# A minibinder on a YpiF family protein: a walk-through, one swap at a time

## The starting design and how it sits

The target is a YpiF family protein from Caldalkalibacillus, and the binder is a 93-residue helical minibinder. Every structure and every binding effect described here was computed; nothing was measured in a laboratory.

Target sequence: MKWDRLTIDDYLENRQYIDTALVPLIKMELGNNARLSAVQATWLSGVVNHLEEQLMGRVLLLPALTYTEAHEADMLAAYLNRYTEYVLQSGFKHQVYLTVEEEWEKRREKLRGGLFYIDASEVDMEDQSSQALFDLSQKFVPSLISLWKKG

Starting binder sequence: SEEQMDALYEYVEILVTSKSRDLPLYSVNLAKAVEDGDKEAAKKLLEKVEEAVKKVKEEGGFESMAKTFGMTLEELEEKVKELGEAVRELVNS

Here is the predicted structure of the unmutated complex.
Amino acid sequence: MKWDRLTIDDYLENRQYIDTALVPLIKMELGNNARLSAVQATWLSGVVNHLEEQLMGRVLLLPALTYTEAHEADMLAAYLNRYTEYVLQSGFKHQVYLTVEEEWEKRREKLRGGLFYIDASEVDMEDQSSQALFDLSQKFVPSLISLWKKG
Amino acid sequence: SEEQMDALYEYVEILVTSKSRDLPLYSVNLAKAVEDGDKEAAKKLLEKVEEAVKKVKEEGGFESMAKTFGMTLEELEEKVKELGEAVRELVNS
């Protein structure tokens, strides 16, 4: 399910089963890296959309959280942890961030939420065909199932 | 049992590769209902899953799923049948 106008009523009808929240983390850059940043953001959104579609009966996709290099890292981590607290207090059992930014992988222990890191060097983000995005999203299905197995 | 739960999660992992909306919806609903011990909901959801599996198979939807797992169509059909039977035993236990 998604937090949007088209599927919010479906979420509310299935709320007893929807216990896992997904939140994309997007670094927005406008300078010399603007093209790379836009390609990565669009690619991540596509991967997460396919992941939500495969796990529709248990997953709520929340709006992406965006930040810039002007944001201080410790303040961002504190913001994310309060965001995680709100989501978990609203009845979610699991909350997971998704990122292509290694800075979050290095700070995983500072986050209360889960983290799925995608190493940008291991994927072709210029290939945004539906099949390529689906294949990538399949790599995270076992990770979410493992999260649910653990309780 | 742990073996029965493993069969359930393997069933879900296969079924969520379907392009049908019903399988990603009801198969993961089913897993949650079983984890929560809601036997009545699990039985109703399993009926919806089995109905959706039959429909997806009749519409040729197993071909893309088999390709995703590197199986022949016949191997996927047998695997889905075996896991479906194990899951039915779990839900009705």
């Amino acid at each position: 399910m998604k937090w949007d106008r088209l599927t919010i009523d479906d979420y509310l009808e299935n709320r007893q089963y929807i216990d896992t929240a997904l939140v994309p983390l997007i670094k927005m850059e406008l300078g010399n890296n603007a093209r790379l940043s836009a390609v990565q953001a669009t690619w991540l959104s596509g991967v997460v959309n396919h992941l939500e579609e495969q796990l529709m009966g248990r997953v709520l996709l929340l709006p992406a959280l965006t930040y810039t290099e002007a944001h201080e890292a410790d303040m961002l981590a504190a913001y994310l942890n309060r965001y995680t607290e709100y989501v978990l207090q609203s009845g979610f059992k699991h909350q997971v961030y998704l990122t292509v930014e290694e800075e979050w992988e290095k700070r995983r222990e500072k986050l209360r939420g889960g983290l799925f890191y995608i190493d940008a060097s291991e994927v072709d983000m210029e290939d945004q065909s539906s099949q390529a995005l689906f294949d990538l999203s399949q790599k995270f299905v076992p990770s979410l199932i493992s999260l649910w197995k653990k309780g | 049992s742990e073996e029965q739960m493993d069969a359930l999660y393997e069933y879900v992992e296969i079924l969520v590769t379907s392009k049908s909306r019903d399988l990603p919806l009801y198969s993961v609903n089913l897993a949650k209902a079983v984890e929560d011990g809601d036997k009545e909901a699990a039985k109703k959801l399993l009926e919806k899953v089995e109905e959706a599996v039959k429909k997806v198979k009749e519409e040729g939807g197993f071909e893309s799923m088999a390709k995703t797992f590197g199986m022949t169509l016949e191997e996927l059909e047998e695997k889905v049948k075996e896991l479906g039977e194990a899951v039915r035993e779990l839900v009705n236990s």

The binder's first two helices made most of the modelled interface. On helix 1, Asp6 formed a salt bridge with the target's Lys149, Tyr9 lay against Ile145 and Lys149, Glu13 touched Ile145, and Val16 nestled against Gln54 and Leu55.

Helix 2 crossed a target loop formed by Met56, Gly57 and Arg58. Binder Arg21 paired with target Asp10 and touched Met56. Pro24 sat on Gln54, and its backbone hydrogen-bonded to that of Gly57. Val28 contacted Leu55, Gly57, Arg58 and Trp148. Asn29 lay on Tyr17 and hydrogen-bonded to the backbone of Gly57. Lys32 formed a salt bridge with Asp19 and rested on Tyr17, though it also sat near the like-charged Arg58, which binder Glu35 paired with. From helix 3, only Leu45 made a clear contact, with Tyr17.

Each candidate below carried one swap and was compared with the parent, the best design up to that point.

## Trial 1: P24K

The first candidate replaced Pro24, on helix 2, with lysine, and was predicted to bind about as tightly as the parent. Proline had rested on the target's Gln54 while its backbone hydrogen-bonded to that of Gly57. Lysine kept the Gln54 contact, but the backbone bond was gone. The long, charged side chain was evidently tolerated here, perhaps because its neighbor Gln54 is polar. The parent stayed as it was.

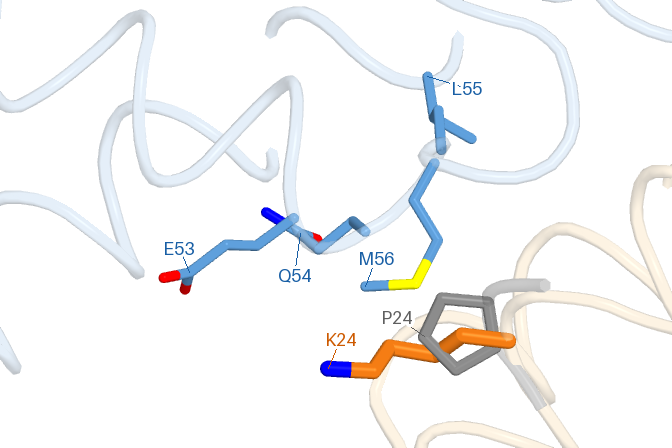
P24K, with the old side chain in gray, the new one in orange and the target's Glu53, Gln54, Leu55 and Met56 in blue. Only one of the repeated predictions is pictured each time, with dashes for its possible hydrogen bonds; the text counts only contacts that most of the models share.

## Trial 2: E35S

Serine in place of Glu35, further along helix 2, left the predicted binding essentially unchanged. Glutamate had formed a salt bridge with the target's Arg58; the short, uncharged serine made no lasting contact with the target. Elsewhere, binder Tyr9 picked up a hydrogen bond to Arg58 and a contact with Trp148, which may have made up for the lost charge pair. The parent was kept.

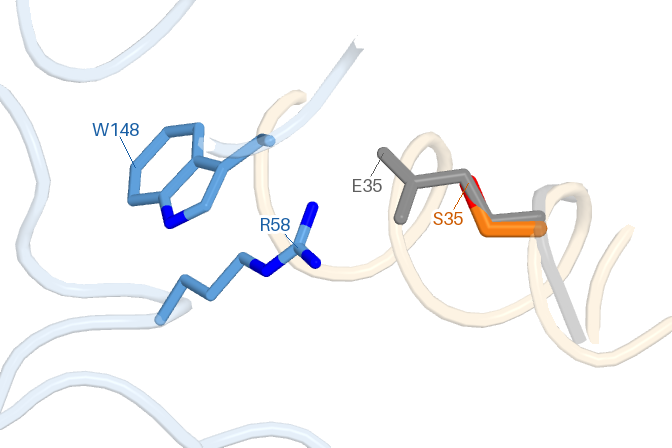
E35S, shown with the target's Arg58 and Trp148.

## Trial 3: R21Y

This candidate exchanged Arg21, at the start of helix 2, for tyrosine, with no real change in predicted affinity. The salt bridge between arginine and the target's Asp10 disappeared, while the contact with Met56 survived. Binder Pro24 also came to touch Met56. One reading is that tyrosine's aromatic ring suited the greasy methionine well enough to offset the lost charge pair. The parent did not change.

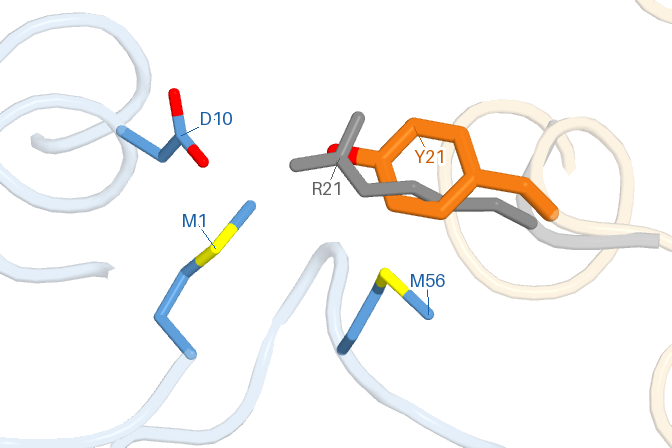
R21Y, shown with the target's Met1, Asp10 and Met56.

## Trial 4: V16N

With asparagine replacing Val16 on helix 1, the candidate was predicted to bind more weakly than the parent. Valine had covered both Gln54 and Leu55 of the target. Asparagine stayed on Gln54 and hydrogen-bonded to its backbone, but lost touch with Leu55. The likely cost was putting a polar group where a greasy one had met a leucine, and the new hydrogen bond did not make up for it in the prediction. Val16 stayed in the parent.

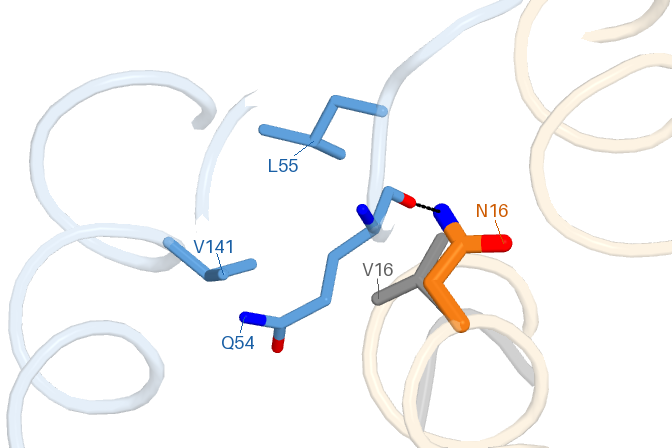
V16N, shown with the target's Gln54, Leu55 and Val141.

## Trial 5: K32N

Swapping Lys32, in the middle of helix 2, for asparagine gave a candidate predicted to bind much more weakly. Lysine had paired with the target's Asp19 while lying along Tyr17 and Arg58. Asparagine still touched Tyr17 and Arg58 and hydrogen-bonded to the backbone of Tyr17, but it had no charge to offer Asp19. Losing that salt bridge is the plainest explanation, even though the swap also removed a positive charge from beside Arg58. A new salt bridge between binder Asp36 and target Lys93 did not rescue the prediction. The parent kept its lysine.

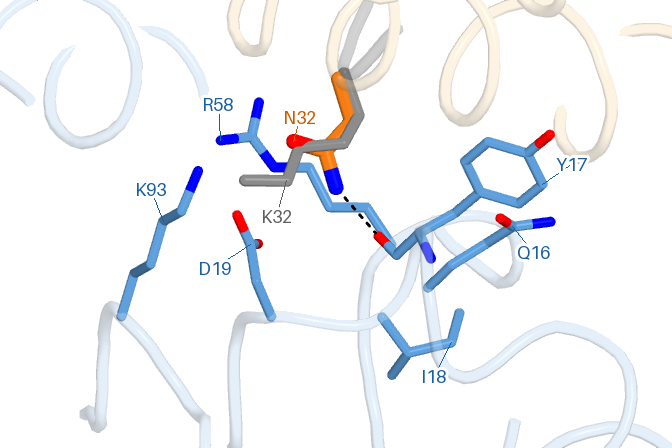
K32N, shown with the target's Gln16, Tyr17, Ile18, Asp19, Arg58 and Lys93.

## Trial 6: A41M

Here Ala41, on helix 3, became methionine, and the candidate was expected to bind more weakly than the parent. Neither side chain did more than graze the target's Tyr17, so the contacts at this position explain little. The differences lay on helix 2, where Asn29 lost its hydrogen bond to the backbone of Gly57 and Pro24 lost its backbone bond to the same residue. Perhaps the bulkier methionine nudged the binder slightly out of place. Ala41 remained.

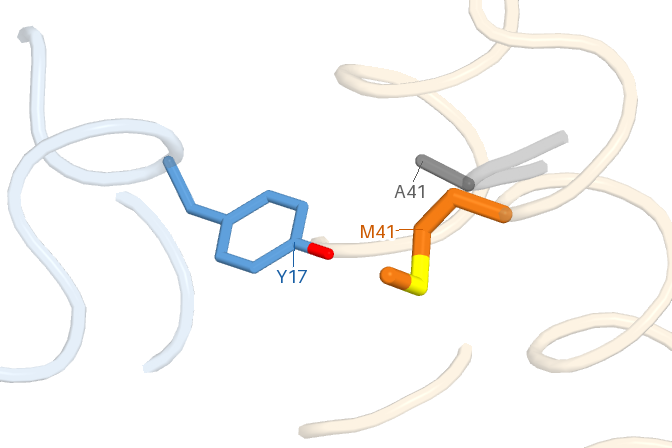
A41M, shown with the target's Tyr17.

## Trial 7: V28A

Trimming Val28, at the center of helix 2, to alanine gave a candidate predicted to bind more tightly than the parent. Valine had reached Leu55, Gly57, Arg58 and Trp148 on the target, whereas alanine touched only Gly57. Fewer contacts would not normally suggest a gain, so the contact list does not account for this result. A smaller side chain may have relieved crowding against the loop, but that is a guess. V28A was carried forward, and the parent now had Ala28.

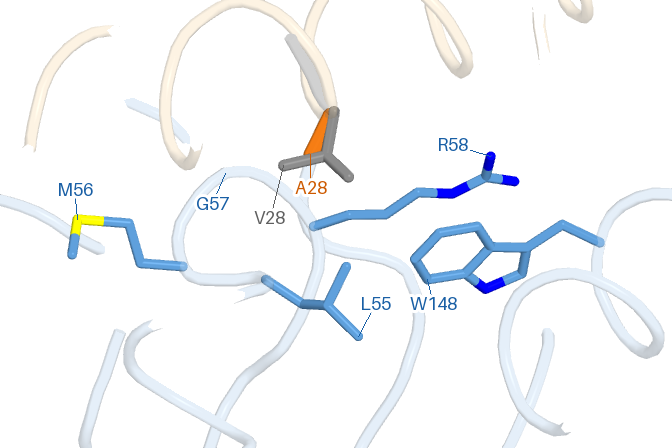
V28A, shown with the target's Leu55, Met56, Gly57, Arg58 and Trp148.

## Trial 8: L25K

Built on the Ala28 parent, this candidate changed Leu25 of helix 2 to lysine and was predicted to bind more weakly. Leucine had sat against the target's Met56. Lysine touched Met56 and Met1 as well, so the number of neighbors was not the problem. Its charge probably was: both methionines are greasy and offer it no opposite charge. The parent kept Leu25.

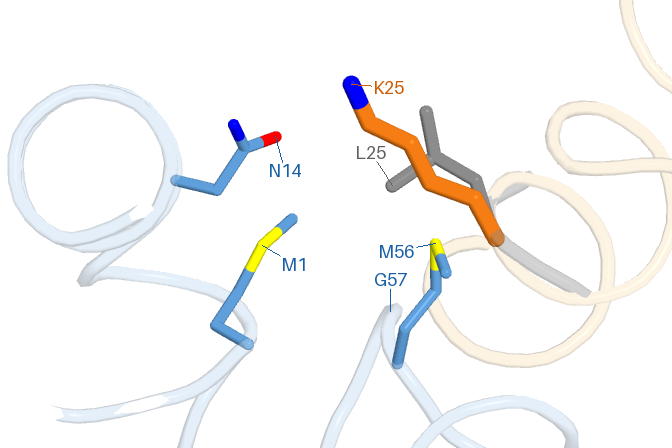
L25K, shown with the target's Met1, Asn14, Met56 and Gly57.

## Trial 9: E35Q

A second swap at Glu35, this time to glutamine, was predicted to bind about as well as the parent. Glutamine is close to glutamate in size but has no charge, so the salt bridge with the target's Arg58 was lost. In its place came a hydrogen bond to the backbone of Trp148, and binder Tyr9 gained one to Arg58. As with serine at this site, the charge pair appeared dispensable in the model. Glu35 stayed.

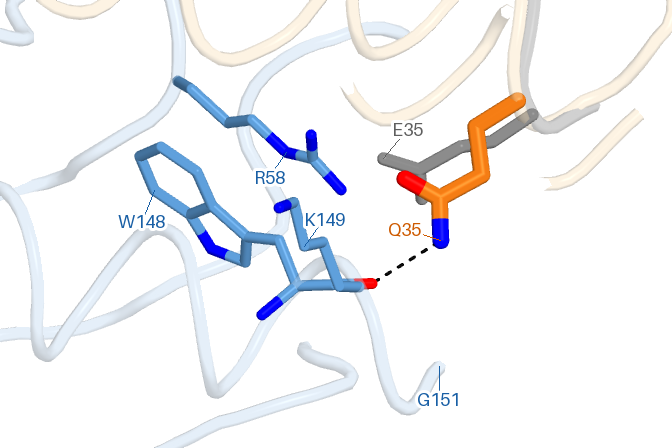
E35Q, shown with the target's Arg58, Trp148, Lys149 and Gly151.

## Trial 10: E35D

Aspartate at the same position also left predicted affinity roughly level with the parent. It has glutamate's negative charge on a shorter side chain, and it kept the salt bridge with the target's Arg58. Binder Tyr9 added a hydrogen bond to Arg58, and Ala28 came into contact with it too. Since the charge was preserved, little change is unsurprising. The parent carried on with Glu35.

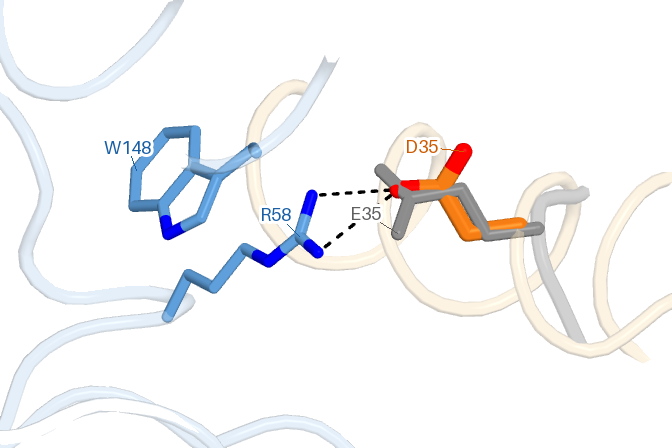
E35D, shown with the target's Arg58 and Trp148.

## Trial 11: Y9R

Replacing Tyr9, on helix 1, with arginine produced a candidate predicted to bind much more weakly. In the current parent, tyrosine lay against Ile145, Trp148 and Lys149 of the target. Arginine held on to Ile145 and Lys149 but lost Trp148, and it brought a positive charge close to the positive Lys149. That repulsion, together with the loss of an aromatic ring, probably explains the drop. A new salt bridge from binder Glu2 to Lys149 was not enough to offset it. Tyr9 was retained.

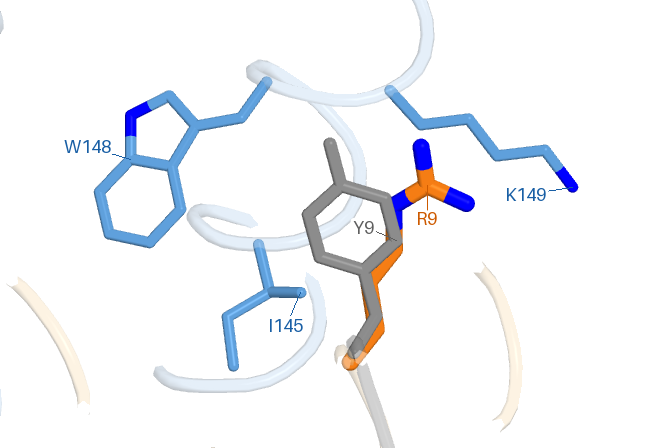
Y9R, shown with the target's Ile145, Trp148 and Lys149.

## Trial 12: N29Q

Glutamine in place of Asn29, on helix 2, made no notable difference to predicted binding. Asparagine had touched the target's Tyr17 and hydrogen-bonded to the backbone of Gly57. The slightly longer glutamine did both, and added a hydrogen bond to Asn14 and a contact with Gly57. The two side chains carry the same polar group, which may be why they proved interchangeable. The parent was unchanged.

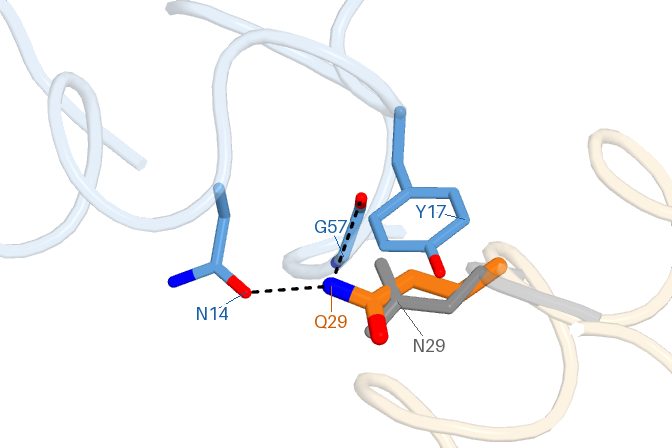
N29Q, shown with the target's Asn14, Tyr17 and Gly57.

## Trial 13: Y9M

Methionine was the next replacement for Tyr9, and the candidate was predicted to bind more weakly than the parent. It stayed on the target's Ile145 and Lys149 but, like arginine before it, lost Trp148. Methionine is greasy and uncharged, so charge repulsion cannot be the reason this time; the missing aromatic ring is the likelier one. Tyr9 stayed in the parent.

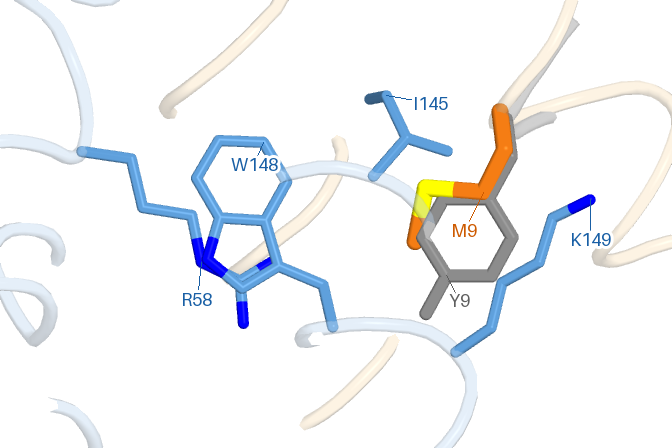
Y9M, shown with the target's Arg58, Ile145, Trp148 and Lys149.

## Trial 14: A28S

Changing Ala28 to serine gave a candidate with predicted affinity close to the parent's. Alanine had touched only Gly57 of the target. Serine touched Gly57 and Leu55 and hydrogen-bonded to the backbone of Gly57, yet these additions brought no predicted gain. Serine is nearly as small as alanine, which may be why it fitted without penalty. Ala28 was kept.

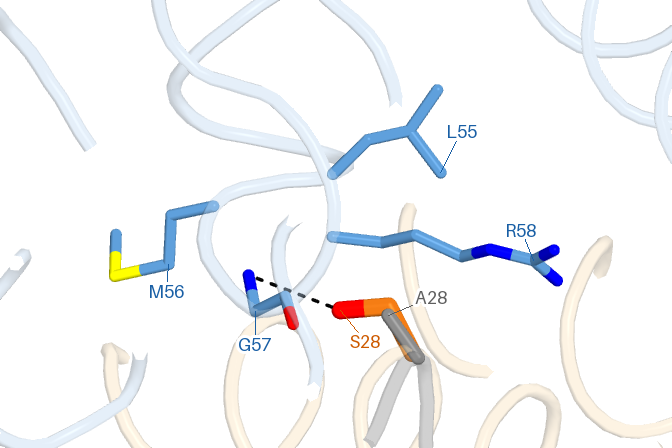
A28S, shown with the target's Leu55, Met56, Gly57 and Arg58.

## Trial 15: P24K

P24K returned, now on the Ala28 parent, and this candidate was predicted to bind more tightly. Proline here touched only Gln54 of the target, with no backbone bond to Gly57. Lysine reached both Gln54 and Met56, probably thanks to its longer chain. The same swap had made no difference beside Val28, so its benefit seems to depend on the surroundings. P24K was carried forward, giving a parent with both Lys24 and Ala28.

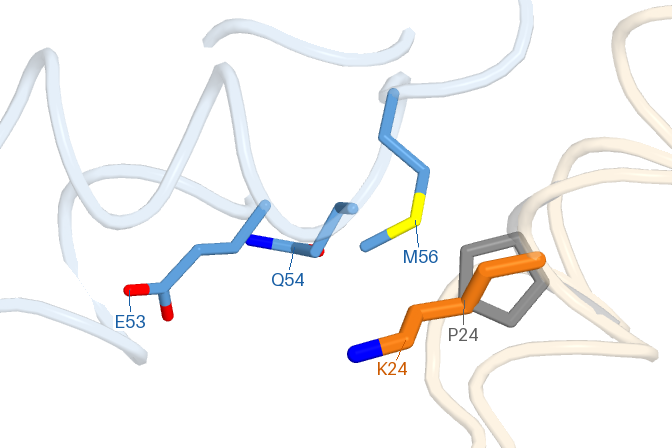
P24K on the Ala28 parent, shown with the target's Glu53, Gln54 and Met56.

## Trial 16: A28E

Glutamate at position 28 was predicted to weaken binding relative to the new parent. It gained a good deal on paper: contact with the target's Leu55 as well as Gly57, and hydrogen bonds to the backbone of Met56, Gly57 and Arg58. Meanwhile, binder Val16 came away from Gln54 and Leu25 from Met56. A larger, charged side chain may have disturbed those neighboring contacts. The parent kept Ala28.

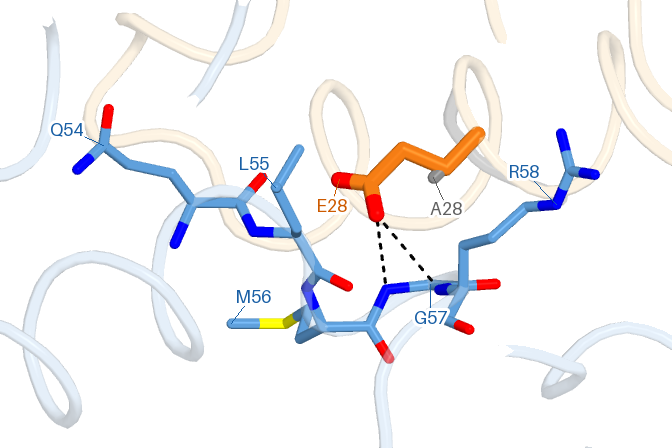
A28E, shown with the target's Gln54, Leu55, Met56, Gly57 and Arg58.

## Trial 17: E13K

Lysine in place of Glu13, on helix 1, was predicted to bind about as tightly as the parent. Both side chains touched the target's Ile145, and neither formed a salt bridge with the target. With no charged partner, reversing the charge plausibly mattered little. Binder Thr17 also gained a contact with Phe134. Glu13 remained.

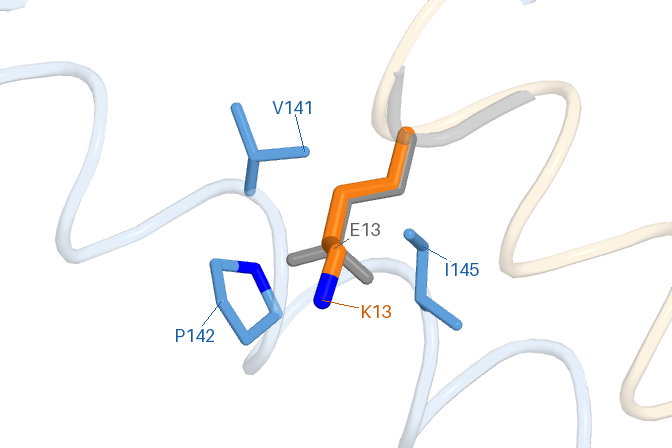
E13K, shown with the target's Val141, Pro142 and Ile145.

## The best design

The best design overall was the parent from Trial 15, which differs from the start by V28A and P24K and was predicted to bind more tightly than it.

Best binder sequence: SEEQMDALYEYVEILVTSKSRDLKLYSANLAKAVEDGDKEAAKKLLEKVEEAVKKVKEEGGFESMAKTFGMTLEELEEKVKELGEAVRELVNS

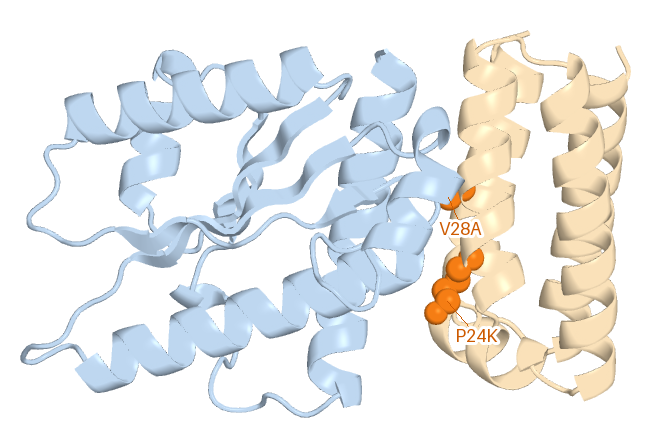
The whole complex, with the target in pale blue, the binder in pale orange and the side chains that differ from the start, at positions 24 and 28, as orange spheres.

## What this target wants from a binder

The predictions favor an aromatic side chain at binder position 9, beside the target's Ile145, Trp148 and Lys149. Both replacements for tyrosine were predicted to weaken binding, and the positively charged one did so more severely. They also favor a lysine at position 32, where it can pair with Asp19 while lying along Tyr17; only asparagine was tried there, but the predicted loss was large.

Greasy side chains are favored at positions 16 and 25, facing Leu55 and Met56 respectively. A polar or charged replacement was predicted to cost affinity, even when it kept or gained contacts. At position 28, against Gly57, small is best: alanine improved on valine and serine matched alanine, while glutamate fell behind. Position 24 accepts lysine, with a predicted gain only once position 28 was alanine.

Other positions look forgiving. At position 35, losing the salt bridge with Arg58 made little difference, and single swaps at 13, 21 and 29 were also tolerated. On helix 3, the predictions advise against enlarging Ala41, though the reason is unclear.

The broader lesson is that contact counts can mislead. Here the predictions favored matching charge, size and greasiness to each neighbor over simply adding contacts.